# Antibody variants against a Parcubacteria Fe-S cluster protein

The target was an Fe-S cluster protein from the Parcubacteria group. Its site spanned a helix near the N-terminus, the following loop, and a neighbouring strand and helices. All structures and binding verdicts here came from computation, with nothing measured experimentally.

Target sequence: MDLYQQNILDYYRHPRCNQKITEANYSAEVSNPLCGDRIEIYLQTSGDKIKQAVWQGEGCVLSLAAADMLAEYLQNKSLTAIDTIDKDWIIKTLGVNPSPSRLKCALLPLEALKKSLANN

Starting antibody Fv: VH: QVQLQQSGPRLVRPSQTLSLTCAISGDSLSSSGVPSSWIRQSPSRGLEWLGRTYYDNYWRNEYAVSVKSRITVNPDTSRNQFTLQLNSVTPEDTALYYCARGGPESPDIDLAYWGQGTLVTVSS VL: QSALTQPASVSGSPGQSITISCTGTSSDPLLLLLLTWYQQHPDKAPKVLLYYVSFRPSGVSSRFSGSKSGNTASLTISGLQAEDQADYHCSSELSKKKYVFGGGTKLTVL

The predicted pose of the binder on its target:
């Protein structure tokens, strides 16, 4: 098992940001009915700064690991940091080259993040 | 040192609720992130994971899709035990039922310790 | 995919090495990362032999080793002994709600 796979498993099994918060400035839920994955993203901000980013949901290893890696990265970042996060960012952060169906799972947290900004 | 002791009836009538209890010694049921699970085994289906409960900021439950409409796994922290309730049973639910638990020394092993097993027959 | 396939039976003589396979139905390299092997003697609960494909818990003999190639995980038992005669199961957590077991393999020691 290589280092990227070990890292993905660590985030999946021992997430840092898988929790609830009572108030969020930005939030959204997305789901993939084909695989049953569901991701909720919550951002609590002070001005332009993300004080806390957390997620909840159900899904496969890649979906939940990506959600946690994304939320951890966003802690204490400016909201403008979200503009640099795209499909390539997710793939690089995971460090794997997933199949097309697995890639859809891995991108679900990014979709939730983008939707959370559109909802506000 | 972690030990699991199962109890509950061995015969249940169709359409009734199967209820089993698993008592834990040597560890706390509420240890953070340590899952407490139910598994069953039958000749036709082999080993089948049913569901689990664990504490991680709050109590969480995860159930196999095949039984999610009928199953509840409840923690009882005051007695350091957890229960399986499986509603509306049929003869296809006849199986050897096990409880299992993760270990404090091996957080990456969800089914590290197993109870002794309870053979439950669903028959009228 | 949710199914794991094992051979129904394998056999070997004392002192030999034998291998038991566990094959997923997908070629995704991440499918079997959470793969666990269990040994089950008659009338006993399963006991963990390996987790994460190849990690051995404390107290498990080094005669048991694991590997993965593509979508197939392998349990190898070296120096086969009479007490190794048992059923062997693989499992994998595919998602939080999909914890699946293989059909099991009966090992006979001749």
């Amino acid at each position: 098992m290589d280092l990227y796979q070990q890292n993905i498993l660590d985030y999946y099994r021992h997430p840092r940001c898988n929790q609830k918060i009572t108030e969020a400035n930005y939030s959204a839920e997305v789901s993939n009915p084909l695989c049953g994955d569901r991701i909720e993203i919550y951002l609590q901000t002070s001005g332009d700064k993300i004080k806390q980013a957390v997620w909840q949901g159900e899904g496969c290893v890649l979906s939940l690991a990506a959600a946690d890696m994304l939320a951890e990265y966003l802690q204490n970042k400016s909201l403008t940091a979200i503009d640099t996060i795209d499909k390539d960012w997710i793939i690089k952060t995971l460090g794997v080259n997933p199949s097309p169906s697995r890639l859809k799972c891995a991108l679900l947290p990014l979709e939730a993040l983008k939707k959370s900004l559109a909802n506000n | 040192q972690v030990q699991l002791q199962q109890s509950g009836p061995r015969l249940v009538r169709p359409s009734q609720t199967l209820s089993l209890t698993c008592a834990i010694s040597g560890d706390s049921l509420s240890s953070s992130g340590v899952p407490s699970s139910w598994i069953r085994q039958s000749p036709s289906r082999g080993l089948e994971w049913l569901g689990r409960t664990y504490y991680d900021n709050y109590w969480r439950n995860e159930y196999a899709v095949s039984v999610k409409s009928r199953i509840t796994v409840n923690p009882d922290t005051s007695r350091n035990q957890f229960t399986l309730q499986l509603n509306s049973v049929t003869p296809e639910d006849t199986a050897l039922y096990y409880c299992a638990r993760g270990g404090p020394e091996s957080p990456d092993i969800d089914l590290a310790y197993w109870g002794q097993g309870t053979l439950v027959t669903v028959s009228s | 995919q949710s199914a794991l396939t094992q051979p129904a039976s394998v056999s070997g003589s004392p002192g030999q090495s034998i291998t038991i396979s566990c094959t997923g139905t997908s070629s995704d390299p991440l499918l079997l990362l959470l793969l666990t092997w269990y040994q089950q003697h008659p009338d006993k609960a399963p006991k963990v032999l390996l987790y994460y494909v190849s990690f051995r818990p404390s107290g498990v003999s080094s005669r048991f080793s694991g590997s993965k190639s593509g979508n197939t995980a392998s349990l190898t038992i070296s120096g086969l002994q009479a007490e190794d005669q048992a059923d062997y199961h693989c499992s994998s957590e595919l998602s939080k709600k999909k914890y699946v077991f293989g059909g099991g393999t009966k090992l006979t020691v001749l």

Numbering runs sequentially along each chain. H: and L: mark the heavy and light chains, and unprefixed residues belong to the target. Each candidate was built on the baseline, the best design up to that point.

## H:D108G + L:L30R

H:Asp108 made a salt bridge with Arg13 and hydrogen bonds to Arg13 and His14, while L:Leu30 rested against Leu62. Once both changes were introduced, the predicted interaction weakened sharply, and they were dropped. No reliable pose emerged. Losing the carboxylate or putting a charge against Leu62 could each have been responsible.

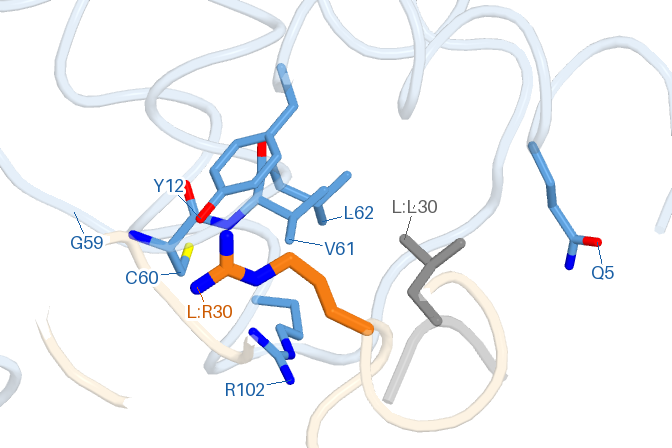
L:L30R is overlaid on the baseline pose near Val61, Leu62 and Arg102, with the old side chain gray, the new one orange and target residues blue. Each close-up shows one of several predicted models, with close polar atoms joined by dashes; the discussion ignores those that don't recur across predictions.

## L:L33Y + L:L34V

L:Leu33 touched Met1, Gln5 and Leu9, and L:Leu34 touched Leu9, Tyr12 and Arg13. Relative to the baseline, this pair made a much poorer predicted binder and was discarded. The complex could not be modelled confidently. Enlarging one leucine and shortening the other plausibly spoiled their fit along the helix.

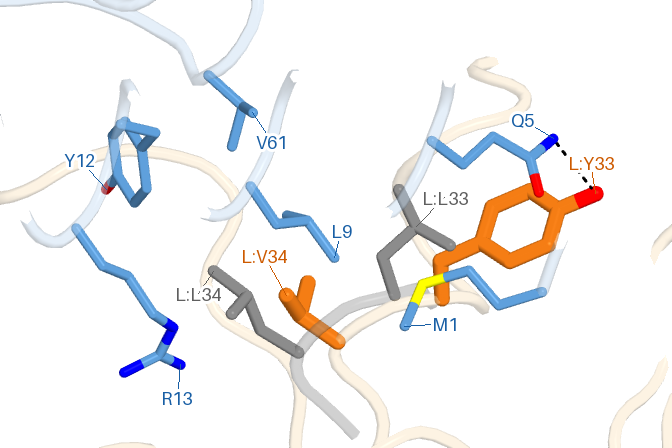
L:L33Y + L:L34V is shown with Met1, Gln5, Leu9, Tyr12 and Arg13.

## L:L30V + L:Y52I

L:Leu30 contacted Leu62, while L:Tyr52 lay against Met1, Leu9 and Arg13, hydrogen bonding to the last. Predicted affinity worsened, so the baseline stood. The new contacts were uncertain, but valine's shorter reach or the missing ring and hydroxyl might explain the loss.

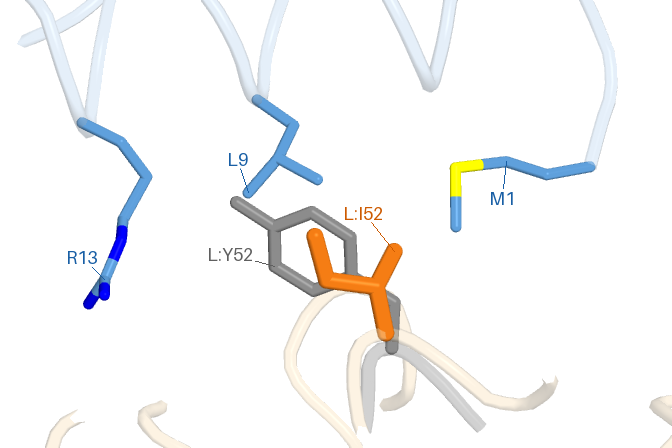
L:Y52I is shown beside Met1, Leu9 and Arg13.

## H:R60Y

H:Arg60 hydrogen bonded to both the backbone and side chain of Asn18. Carrying tyrosine there, the antibody was expected to bind more weakly, and the change was set aside. Its placement was unresolved. A single hydroxyl probably could not replace the several donors of a guanidinium group.

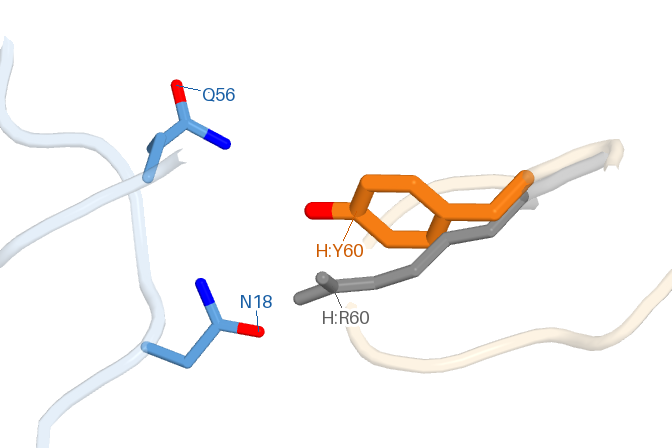
H:R60Y is overlaid on the baseline pose near Asn18 and Gln56.

## H:N57L + L:L34W

H:Asn57 only grazed Asn18 and Gln19, whereas L:Leu34 sat against Leu9, Tyr12 and Arg13. The computed effect on binding was strongly detrimental, and neither change was kept. There was no dependable pose. Tryptophan may have crowded the helix, although its effect was not isolated.

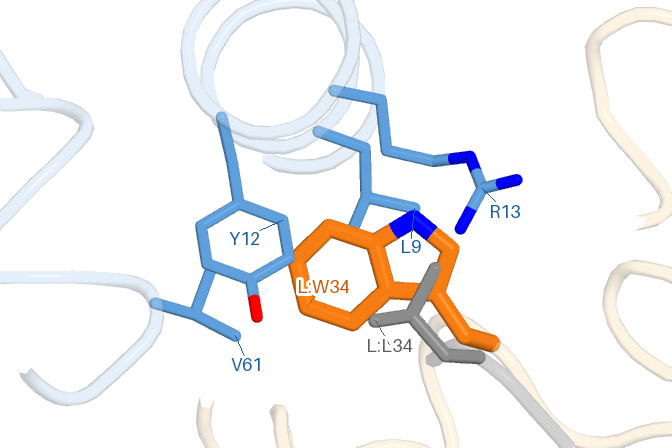
L:L34W is overlaid on the baseline pose among Leu9, Tyr12, Arg13 and Val61.

## L:L30H

Here L:Leu30, the partner of Leu62, was changed alone. Set against the baseline, the candidate was inferior in predicted binding and went no further. With no trustworthy structure, the reason remained an inference: a polar ring probably suited this aliphatic contact less well than leucine.

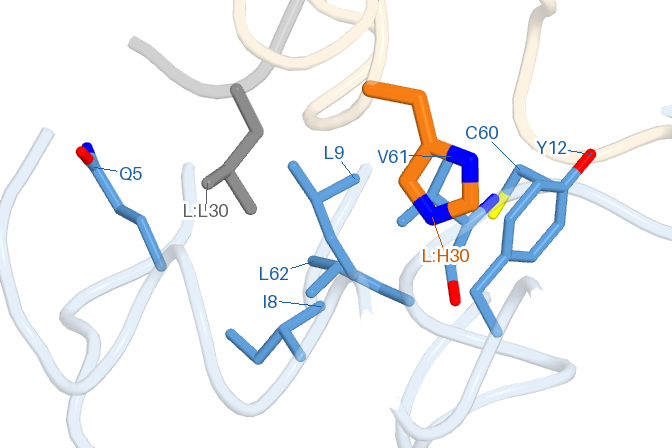
L:L30H is overlaid on the baseline pose near Gln5, Tyr12, Val61 and Leu62.

## H:N57Y

H:Asn57, in CDR-H2, made only glancing contact with Asn18 and Gln19. Once tyrosine was introduced, the modelled interaction strengthened greatly, and this became the baseline. H:Tyr57 lay against Gln19 and hydrogen bonded to the Arg16 backbone, apparently spanning a gap that asparagine could not. Elsewhere, L:Leu30 and L:Leu31 met Val61, and Tyr12 gained packing from L:Leu31 while losing it from L:Glu93.

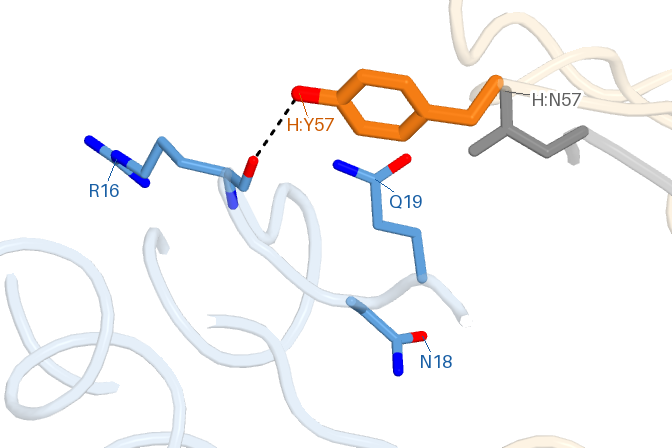
H:N57Y is shown with Arg16, Asn18 and Gln19.

## L:K96D

L:Lys96 leaned on Tyr12 and hydrogen bonded to its backbone. Aspartate made the antibody a far poorer predicted binder than the baseline, so lysine stayed. No convincing pose was obtained. The short acid presumably lacked both lysine's aliphatic reach and its side-chain donor.

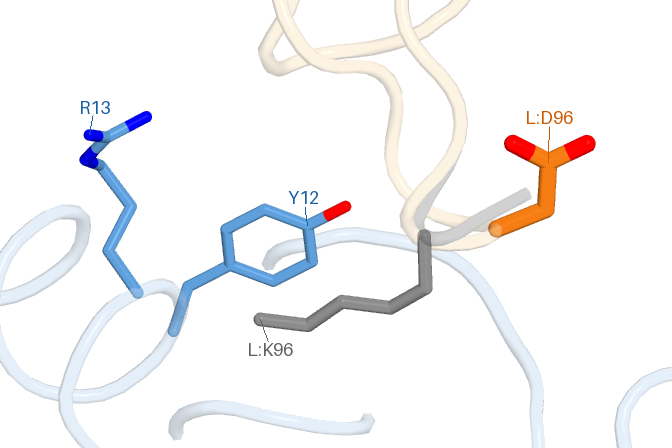
L:K96D is overlaid on the baseline pose beside Tyr12 and Arg13.

## L:P29Q

L:Pro29 had no consistent contact with the target. Predicted affinity was roughly maintained, and the baseline kept proline. Glutamine found no lasting partner either, which probably explained the indifference. Elsewhere, H:Asp108 gained a salt bridge with Arg13 and L:Leu30 met Gln5, while L:Lys96 lost its Tyr12 packing.

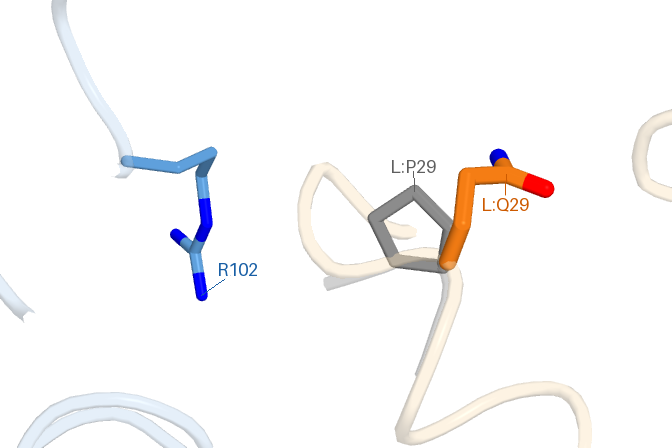
L:P29Q is shown with Arg102.

## H:R60Y + L:K97R

H:Arg60 still held Asn18, and L:Lys97 formed a salt bridge with Glu58. Carrying both changes, the candidate was expected to be a much weaker binder and was dropped. Its geometry was uncertain. H:R60Y had already fared poorly alone, making the Asn18 bonds a likely factor, though L:K97R could have contributed despite conserving charge.

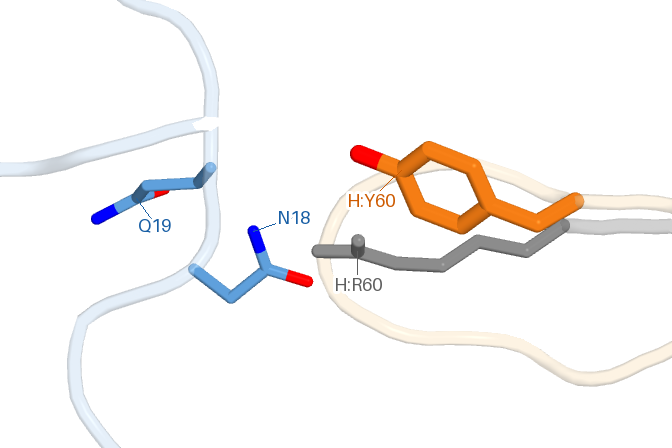
H:R60Y is overlaid on the baseline pose near Asn18 and Gln19.

## H:D56W + L:K96R

H:Asp56 brushed Pro15 and Asn18, while L:Lys96 engaged Tyr12. The predicted effect on binding was favorable, and both changes entered the baseline. H:Trp56 covered His14 and Pro15 and hydrogen bonded to the Pro15 backbone. L:Arg96 packed against Tyr12 and Leu64, bonded to Tyr12 through its own backbone, and added a hydrogen bond to Asn18. Either larger side chain could have supplied the gain, which came despite losses that included the bond between H:Asp108 and His14.

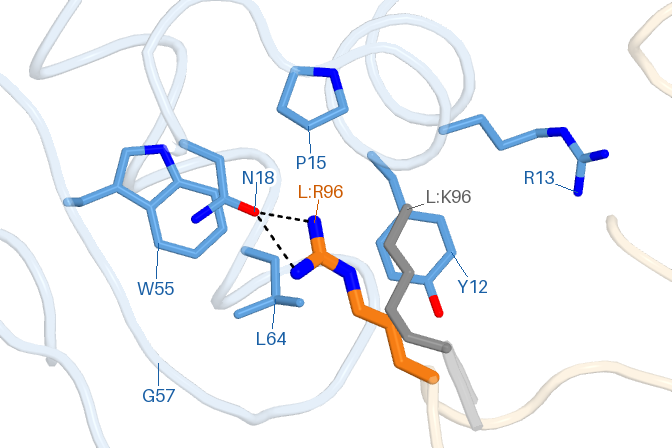
L:K96R is shown with Tyr12, Asn18, Gly57 and Leu64.

## H:W56Y + H:I109V

H:Trp56 lay over His14 and Pro15, and H:Ile109 just reached Arg13. Compared with the baseline, this candidate's computed binding was inferior, and it was not retained. Tyrosine preserved the packing and backbone hydrogen bond, and valine still grazed Arg13, so the contacts did not explain the decline.

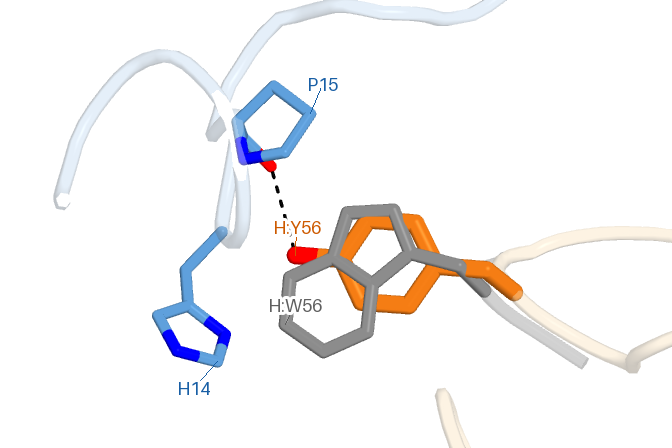
H:W56Y is shown beside His14 and Pro15.

## H:D110F + L:D28N

H:Asp110 formed a salt bridge with Arg13, and L:Asp28 formed another while packing against Arg102. Once both acids were replaced, the predicted interaction weakened markedly, leaving the baseline unchanged. Neither new residue held a stable contact. Fresh packing on Arg13 from H:Asp108 and H:Ile109 apparently could not compensate for the two missing charge pairs.

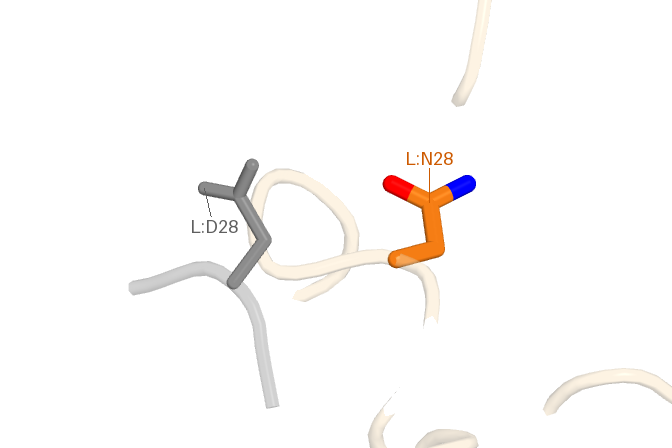
L:D28N is shown with the earlier antibody overlaid on the new pose and no target residue near enough to draw.

## L:Y52H + L:R96Y

L:Tyr52 touched Met1 and Leu9 and hydrogen bonded to Arg13, while L:Arg96 linked Tyr12, Leu64 and Asn18. Relative to the baseline, the pair gave a much poorer predicted binder and was rejected. No pose could be trusted. Histidine may have been too short, or tyrosine unable to reproduce arginine's flexible, charged reach.

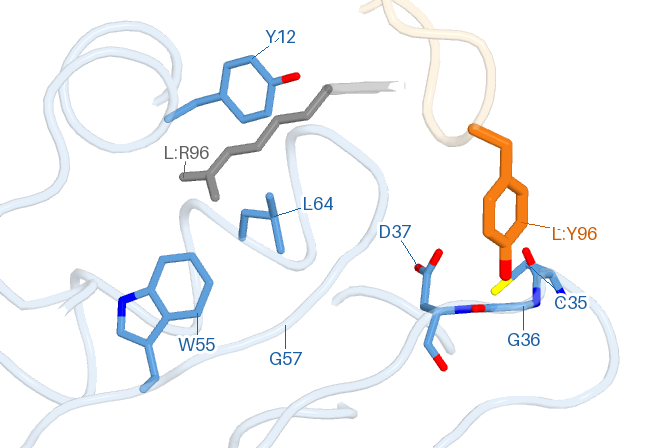
L:R96Y is overlaid on the baseline pose near Tyr12, Trp55, Gly57 and Leu64.

## H:P35K

H:Pro35, in CDR-H1, had no persistent target contact. With lysine, predicted affinity improved, and the change joined the baseline. H:Lys35 sat near the like-charged Arg13, so its own contact did not explain the gain. H:Tyr57 now packed against Arg16 and L:Lys97 lost its Glu58 salt bridge, suggesting that an indirect rearrangement might have been involved.

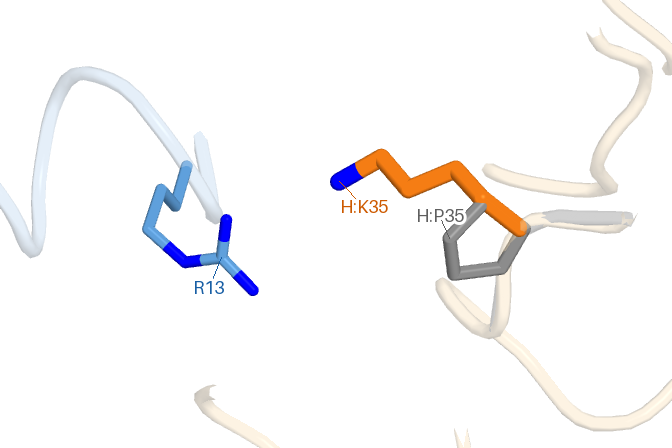
H:P35K is shown with Arg13.

## H:Y58N + H:D110P

H:Tyr58 rested on Lys20 and hydrogen bonded to Gln56, while H:Asp110 paired with Arg13. Carrying these changes, the antibody was expected to bind far more weakly, so the baseline stood. Neither replacement engaged the target consistently. Either loss could have mattered, and proline may also have distorted CDR-H3.

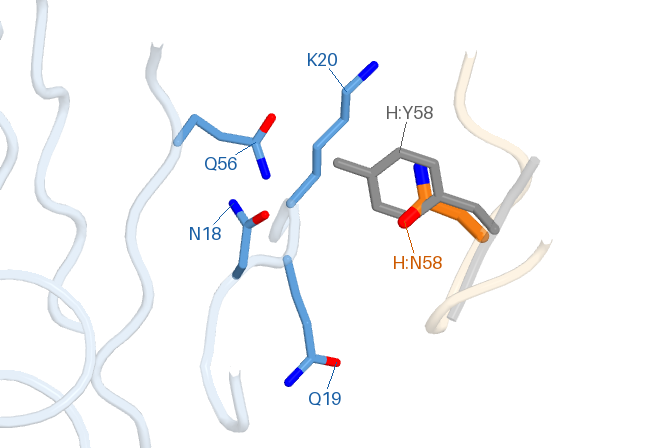
H:Y58N is shown with Asn18, Gln19, Lys20 and Gln56.

## The final design and what the target wants

The best design carried H:P35K + H:D56W + H:N57Y + L:K96R, and its predicted binding was far better than that of the start, with a confidently modelled interface.

Final sequence: VH: QVQLQQSGPRLVRPSQTLSLTCAISGDSLSSSGVKSSWIRQSPSRGLEWLGRTYYWYYWRNEYAVSVKSRITVNPDTSRNQFTLQLNSVTPEDTALYYCARGGPESPDIDLAYWGQGTLVTVSS VL: QSALTQPASVSGSPGQSITISCTGTSSDPLLLLLLTWYQQHPDKAPKVLLYYVSFRPSGVSSRFSGSKSGNTASLTISGLQAEDQADYHCSSELSRKKYVFGGGTKLTVL

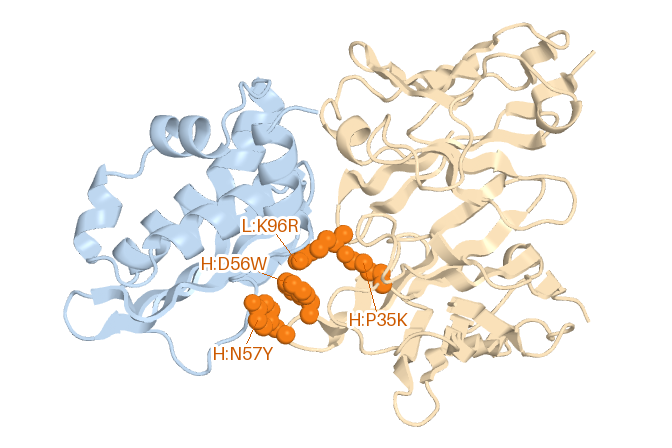
The final complex is shown with the target pale blue, the antibody pale orange and side chains that differ from the start as orange spheres.

Along the helical face, the predictions favored leucines at L:30, L:33 and L:34, covering Leu62, Gln5, Leu9 and Tyr12, with L:Tyr52 providing both packing and a hydrogen bond to Arg13. Against the loop from His14 to Lys20, they favored aromatics able to hydrogen bond: H:Trp56, H:Tyr57 and H:Tyr58. Of these, only H:Tyr57 had its benefit isolated.

They also favored long, basic donors around Asn18, namely H:Arg60 and L:Arg96, the latter also reaching the Gly57 backbone and Glu58 in the final model. The acids H:Asp110 and L:Asp28 suited Arg13 and Arg102, while H:Lys35 was preferred for no clear structural reason.

Single changes argued against histidine at L:30, tyrosine at H:60 and aspartate at L:96. Paired changes, with less certainty about each position, argued against resizing the light-chain leucines, shrinking the contacting aromatics or removing the acids that faced the target's arginines.